The target is an SseB protein C-terminal domain-containing protein from Arenimonas oryziterrae, possibly just one domain of it. Its site centres on a strand with acidic and hydrophobic residues, flanked by loops and helices.

Target sequence: MSAEWEQLDRTAKSAMTAVLKKYRDVQCAYLLKRFDEGGVSHFTLSIVFDGEANSEAINAAISAFAGVAPPEKELEVLLLTPDLQRKVIAQAKAEPFYVRD

Starting nanobody: QVQLVESGGGLVQAGDSLRLSCAASGRGLGLLTVAWFRQAPGKEREFVAAIKMDTGSTYYADSVRGRFTISKDNAKNTVNLRMNSLKSEDTAIYYCAAVNRLGRFFPTFPDDYEYWGQGTQVTVSS

Modelled complex:
Amino acid sequence: MSAEWEQLDRTAKSAMTAVLKKYRDVQCAYLLKRFDEGGVSHFTLSIVFDGEANSEAINAAISAFAGVAPPEKELEVLLLTPDLQRKVIAQAKAEPFYVRD
Amino acid sequence: QVQLVESGGGLVQAGDSLRLSCAASGRGLGLLTVAWFRQAPGKEREFVAAIKMDTGSTYYADSVRGRFTISKDNAKNTVNLRMNSLKSEDTAIYYCAAVNRLGRFFPTFPDDYEYWGQGTQVTVSS
């Protein structure tokens, strides 16, 4: 894994944390990646909301990612239900980069 | 959270057209990726086509490209599959599936989808 990818991962998580913490209905968030054959990766922001999805929080996170990522790095967003969250944790051995206080 | 109900299946002859409909209800409907899958007897569910409810972007399996058209009606929260030039190998149970995923990626595996309809049978006779 390149140092450039690890730096983007850290910077994106920091930028998105700064905006997500303003939204009390965001419970936690994960940032996952996919590589393809051309080396281009997709980042997936996976979010747990307490209730209904909050489009303002989603759009804020997308904008925060875009502010630090190269234009060719796209952000996917996946809304997690409890069942889907369990799958994400098990398959990716993922830990959230953001958890509400 | 999301319920999906398919309709429009039936018995048709090869070369005919048929229109399937998937009615969505619940929350977050504008944030869905909606797909059609099909399952022939003794086979696994296979991806047919998908649409992004926010952008209207579409993606098709190679086996149906040019013959099938997926479309949406956001006012009615429905997704339609227009199937033209039907062949006997199109015979299957057709399922509507959905997941709240935004972005340009189209998941093509059944495990990528959270919500499923009951299925509607399409039978194409020679």
């Amino acid at each position: 894994m390149s140092a450039e990818w690890e730096q983007l991962d850290r910077t994106a998580k920091s930028a998105m944390t700064a905006v997500l913490k303003k939204y009390r209905d965001v419970q936690c968030a994960y940032l996952l990646k996919r590589f393809d054959e051309g080396g281009v990766s997709h980042f997936t922001l996976s979010i747990v909301f307490d209730g209904e999805a909050n489009s303002e929080a989603i759009n804020a996170a997308i904008s925060a990612f875009a502010g630090v990522a190269p234009p060719e790095k796209e952000l996917e967003v996946l809304l997690l239900t409890p069942d889907l969250q369990r799958k994400v944790i098990a398959q990716a051995k993922a830990e959230p980069f953001y958890v509400r206080d | 959270q999301v319920q999906l109900v398919e309709s429009g299946g039936g018995l048709v002859q090869a070369g005919d057209s048929l229109r399937l409909s998937c009615a969505a209800s619940g929350r977050g409907l504008g944030l869905l990726t909606v797909a059609w899958f099909r399952q022939a007897p003794g086979k696994e569910r296979e991806f047919v086509a998908a649409i992004k409810m926010d952008t209207g972007s579409t993606y098709y399996a190679d086996s149906v490209r040019g013959r099938f058209t997926i479309s949406k009606d956001n006012a009615k929260n429905t997704v339609n599959l227009r199937m033209n030039s039907l062949k006997s190998e199109d015979t299957a149970i057709y399922y509507c599936a959905a997941v709240n995923r935004l972005g340009r990626f189209f998941p093509t595996f059944p495990d990528d989808y959270e919500y499923w309809g009951q299925g509607t049978q399409v039978t194409v006779s020679s």

Numbering is sequential along each chain. All structures and binding outcomes here come from computation, and none has been measured.

Initially, the binder's CDR3 follows that strand, with N100 and L102 pairing backbones with target L79 and V77. Binder R104 forms a salt bridge to target E74, F105 rests against target R34 and E76, and E114 hydrogen-bonds to target T81. In CDR1, R27 pairs with target E52 and L31 touches target L79. Substitutions are always in the binder, each variant building on the working design, the best so far.

## Variant 1

With R104E, F105V and E114S, predicted affinity falls sharply. No reliable complex emerges. Glutamate replaces the partner of target E74 and would probably be repelled, though shrinking the other two contact residues may also matter.

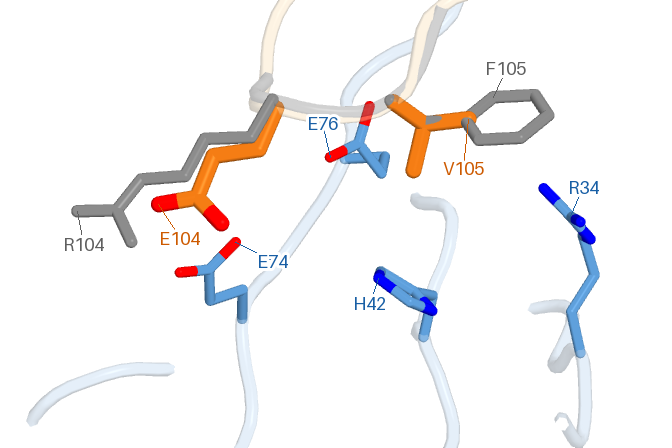
F105V and R104E overlaid on the earlier pose, with old side chains gray, new ones orange, and target R34, E74 and E76 blue. The close-ups each come from a single predicted structure, whose polar contacts are dashed; the discussion ignores those that don't recur across predictions.

## Variant 2

N100P, R104K and F105L raise predicted affinity, giving a new working design. Proline retains the backbone bond to target L79 and adds nonpolar contact with L84. Lysine preserves the salt bridge to target E74, while leucine trades target R34 for H42. Binder R101 gains a salt bridge to target E76. No single substitution can take the credit.

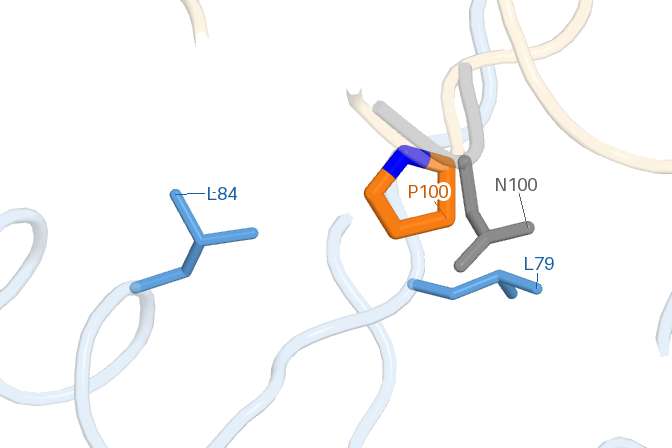
N100P beside target L79 and L84.

## Variant 3

E114D alone is far inferior by the score. Glutamate hydrogen-bonds to target T81 and lies against T81 and L84, whereas aspartate only grazes L84. The charge is unchanged, so the likely problem is a side chain one carbon too short.

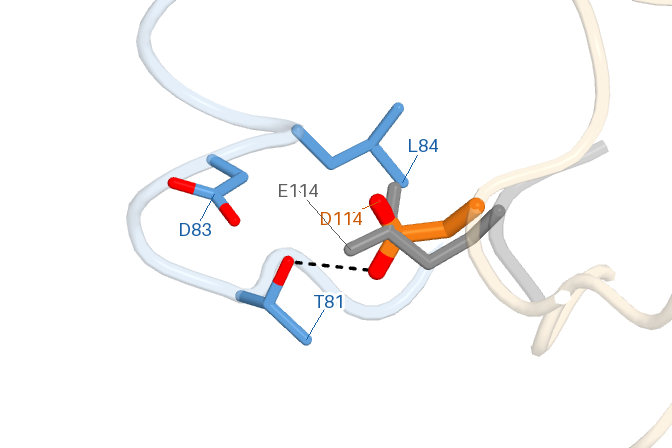
E114D with target T81, D83 and L84.

## Variant 4

For D112N, Y113F and E114Q, predicted affinity is much lower. The binder cannot be placed reliably. Only E114 has steady target contacts beforehand, and removing its charge near target D83 might seem helpful, so the contacts leave this result unexplained.

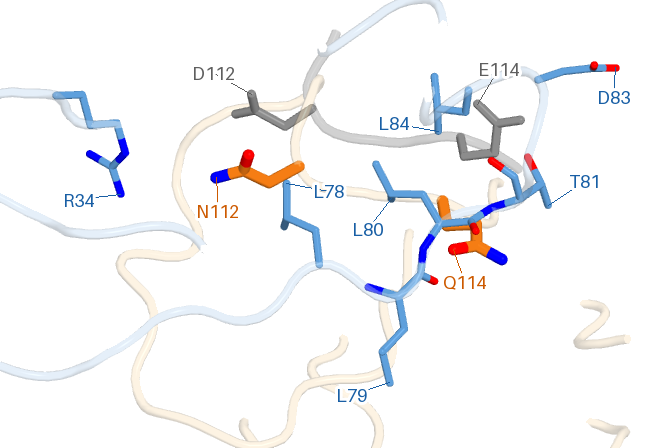
E114Q and D112N with target R34, T81, D83 and L84.

## Variant 5

R27H, R101S and G103P lower predicted affinity steeply. The pose is uncertain. Both arginines form salt bridges in the working design, to target E52 and E76, and losing these is a plausible cost. Proline may also strain the loop.

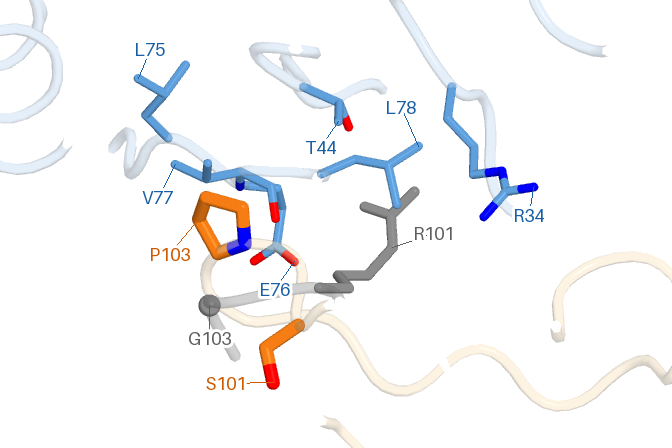
R101S and G103P overlaid on the earlier pose, near target T44, E76 and V77.

## Variant 6

Predicted affinity falls with P100L, L105W and D112Q. Leucine keeps the backbone bond to target L79 but loses L84, and binder L31 loses its contact with target L79. Tryptophan meets target R34 instead of H42, while position 112 remains unengaged. New contact between binder R101 and target L78 apparently does not compensate.

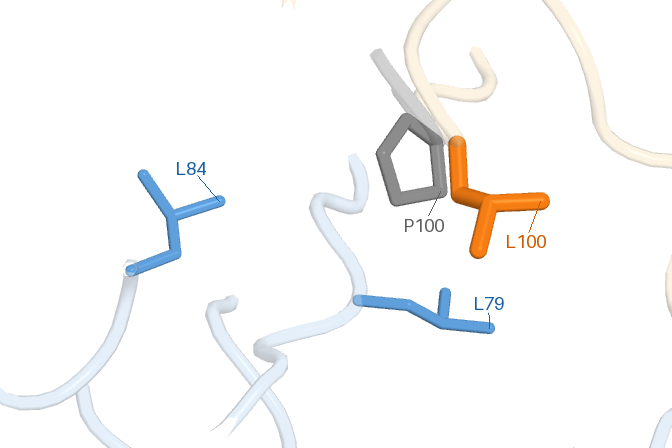
P100L beside target L79 and L84.

## Variant 7

The combination of P100Y and K104R is inferior by the score. Arginine reproduces lysine's contacts, which points suspicion at tyrosine. As with leucine, position 100 loses target L84 and binder L31 loses target L79, suggesting that compact proline fits this patch better.

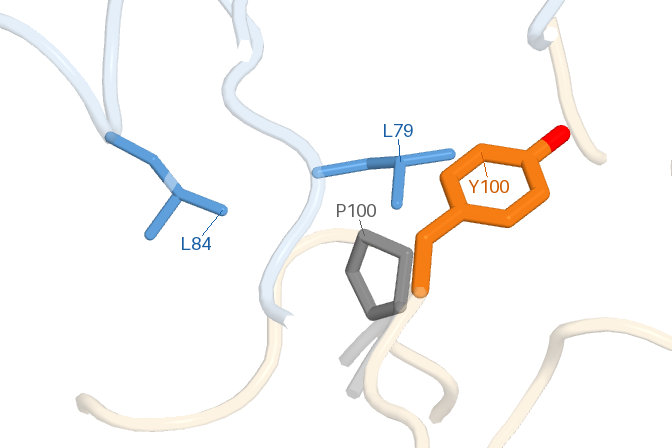
P100Y beside target L79 and L84.

## Variant 8

After L102V, G103D and D112I, predicted affinity is far lower. With no dependable pose, the cause is uncertain. Valine shortens the side chain lying against target V77, and aspartate brings negative charge near target E76. Binder D112 has no steady contact to lose.

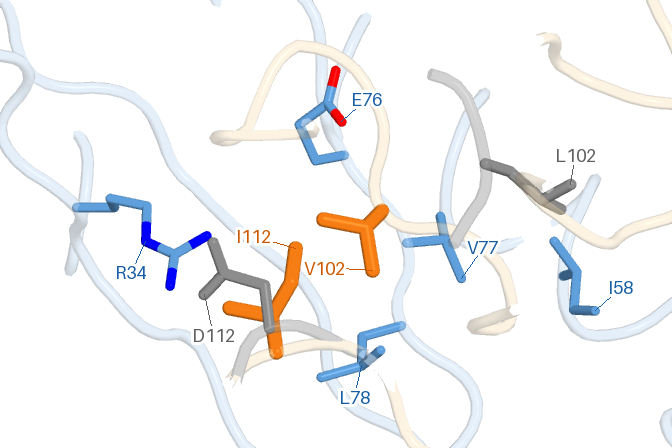
L102V and D112I overlaid on the earlier pose, with target I58, V77 and L78.

## Variant 9

With G28D alone, predicted affinity rises, and the substitution joins the working design. Glycine makes no lasting contact, but aspartate rests on target A53 and hydrogen-bonds to its backbone. Binder R27 gains contact with target G51. These gains seem to outweigh the like charge of target E52 nearby, the loss of R27's salt bridge to it, and binder E114's lost packing against target T81.

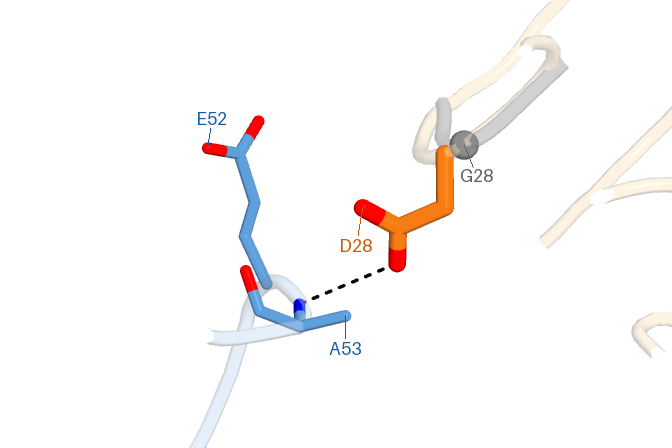
G28D beside target E52 and A53.

## Variant 10

P100Y, K104R and L105F make predicted affinity fall sharply. Tyrosine again loses target L84, and binder R27 and L31 lose target G51 and L79. Phenylalanine reaches target R34, but positions 104 and 105 both give up their backbone hydrogen bonds to target E76, suggesting a poorer fit along the strand.

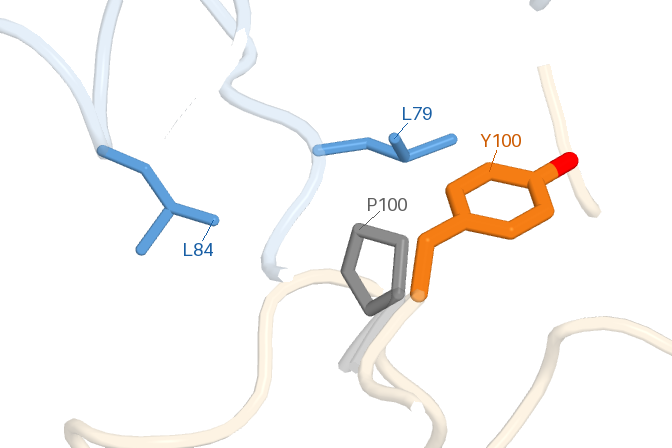
P100Y with target L79 and L84.

## Variant 11

The variant carrying R101I and F109R is far inferior by the score. Isoleucine touches target L78 but cannot replace arginine's hydrogen bond to target T44 or salt bridge to E76. Position 109 has no steady contact either way, so those polar losses are the likelier cause.

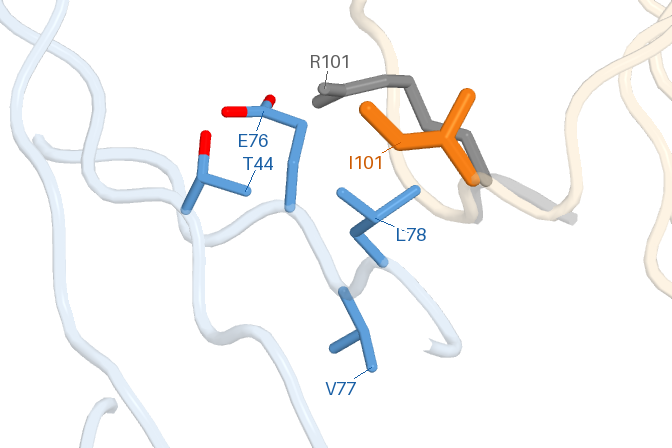
R101I among target T44, E76 and L78.

## Variant 12

Predicted affinity is much lower with R101V, L105V and E114Y. No convincing complex is modelled. Valine at 101 cannot form arginine's bonds to target T44 and E76, valine at 105 shortens another E76 contact, and tyrosine may fit poorly beside target T81.

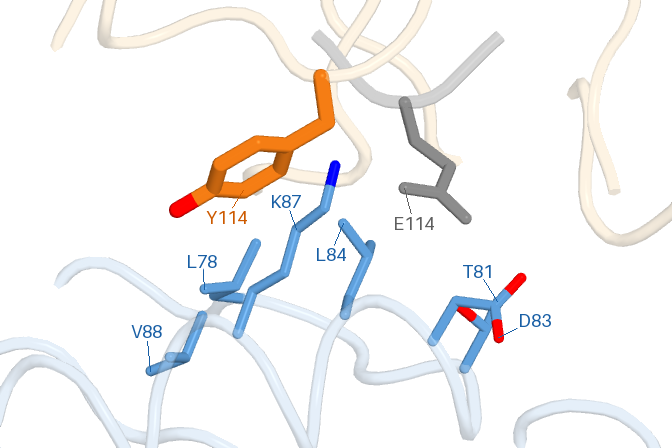
E114Y near target T81, D83, L84 and K87.

## Variant 13

With R27K, P100G and G103D, predicted affinity falls steeply. The binder's placement is unresolved. Glycine removes the ring lying against target L79 and L84 and may loosen CDR3, while aspartate could repel target E76. Lysine's effect near target G51 is unknown.

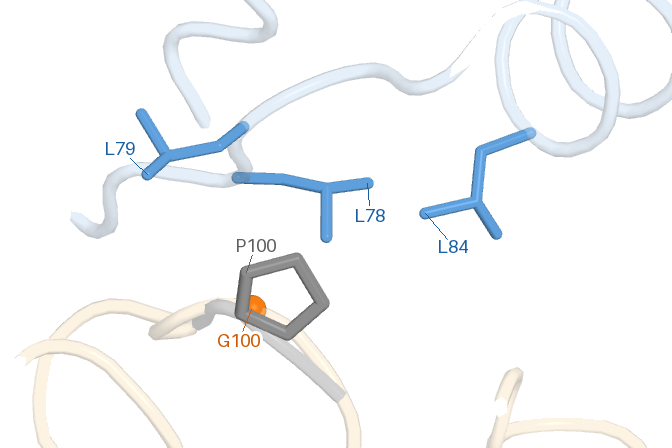
P100G overlaid on the earlier pose, beside target L78, L79 and L84.

## Variant 14

D28G and G103R give far lower predicted affinity. No pose is trustworthy. The reversion removes the side chain bonded to target A53. Arginine might be expected to suit nearby target E76, but the loop may need glycine's small size or flexibility.

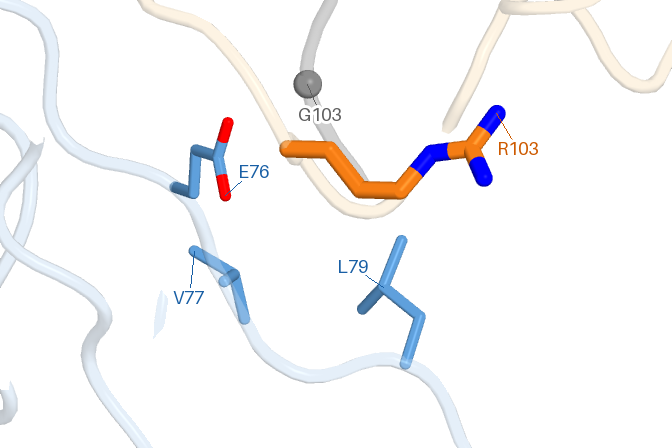
G103R near target E76, V77 and L79.

## Variant 15

The pair P100V and R101W is greatly inferior by the score. Tryptophan lies against target R34 and L78 and hydrogen-bonds to E76, but the salt bridge is gone. Valine loses target L84. Binder D28, L31 and K104 also shed interactions, suggesting a disturbance across the interface.

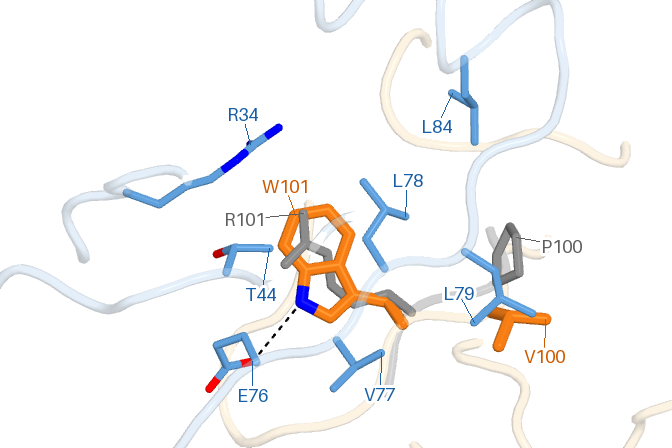
R101W and P100V with target R34, E76, L78, L79 and L84.

## Variant 16

Predicted affinity is higher with V99I and Y115W, and both enter the working design. Valine only brushes target L78 and L84, whereas isoleucine settles against L78. Tryptophan likewise turns a glancing contact with target T81 into steady packing, and binder L102 gains target I58. The larger side chains probably fill spare space, though their contributions cannot be separated.

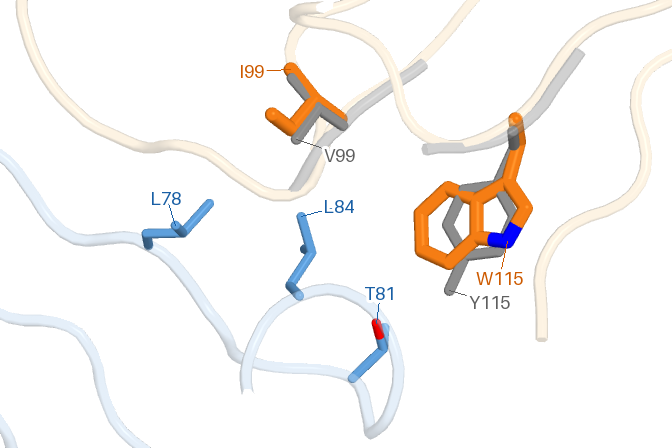
V99I and Y115W with target L78, T81 and L84.

## Variant 17

K104N and W115H lower predicted affinity greatly. The complex is too uncertain to read. Neutral asparagine cannot keep the salt bridge to target E74, and histidine offers target T81 less surface, so either may contribute.

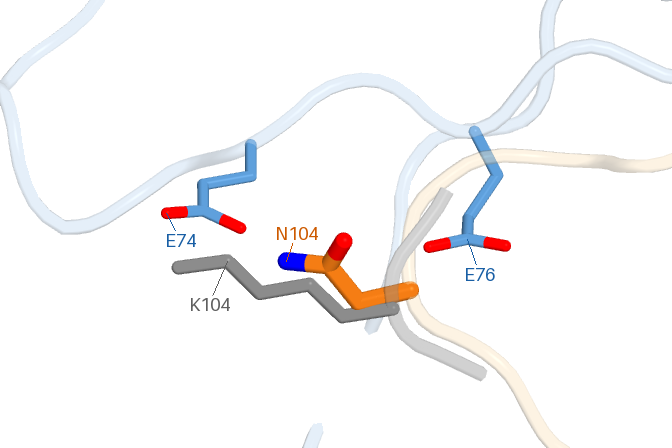
K104N overlaid on the earlier pose, beside target E74 and E76.

## Variant 18

With P100V, L102W and L105R, predicted affinity is far lower. No reliable pose is found. Tryptophan may crowd leucine's place against target I58 and V77, and valine gives up proline's ring. Any attraction between arginine and target E76 appears insufficient.

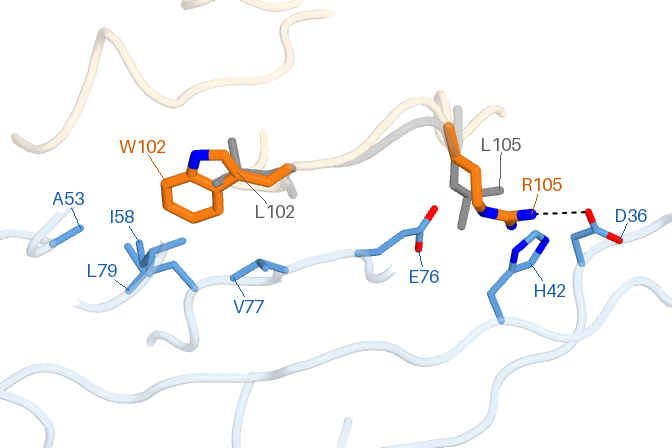
L102W and L105R with target H42, I58, E76 and V77.

## What the target favors

Variant 16 is the best overall, with predicted affinity far above the start and a confidently modelled interface. It carries G28D, V99I, N100P, R104K, F105L and Y115W.

Final sequence: QVQLVESGGGLVQAGDSLRLSCAASGRDLGLLTVAWFRQAPGKEREFVAAIKMDTGSTYYADSVRGRFTISKDNAKNTVNLRMNSLKSEDTAIYYCAAIPRLGKLFPTFPDDYEWWGQGTQVTVSS

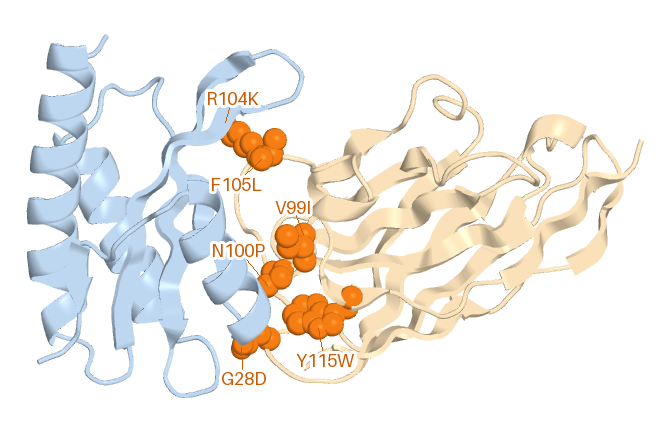
The final complex, with the target pale blue, the binder pale orange and side chains that differ from the start as orange spheres.

The predictions favor a CDR3 whose backbone hydrogen-bonds along target E76, V77 and L79, supported by closely fitting nonpolar side chains. Binder I99 covers target L78, P100 covers target L79 and L84, and L102 covers target I58 and V77, while binder L105 rests on target E76. Positive charges at binder R101 and K104 complement target E76 and E74. Target T81 suits a long hydrogen-bond acceptor at 114 and a broad aromatic ring at 115. In CDR1, D28 bonds to the backbone of target A53, R27 lies against target G51 and E52, and L31 meets target L79.

The predictions disfavor shortening binder E114. On less direct evidence, from combined substitutions, they also disfavor removing the positive charge at 101 or 104, resizing L102, and replacing P100 or G103.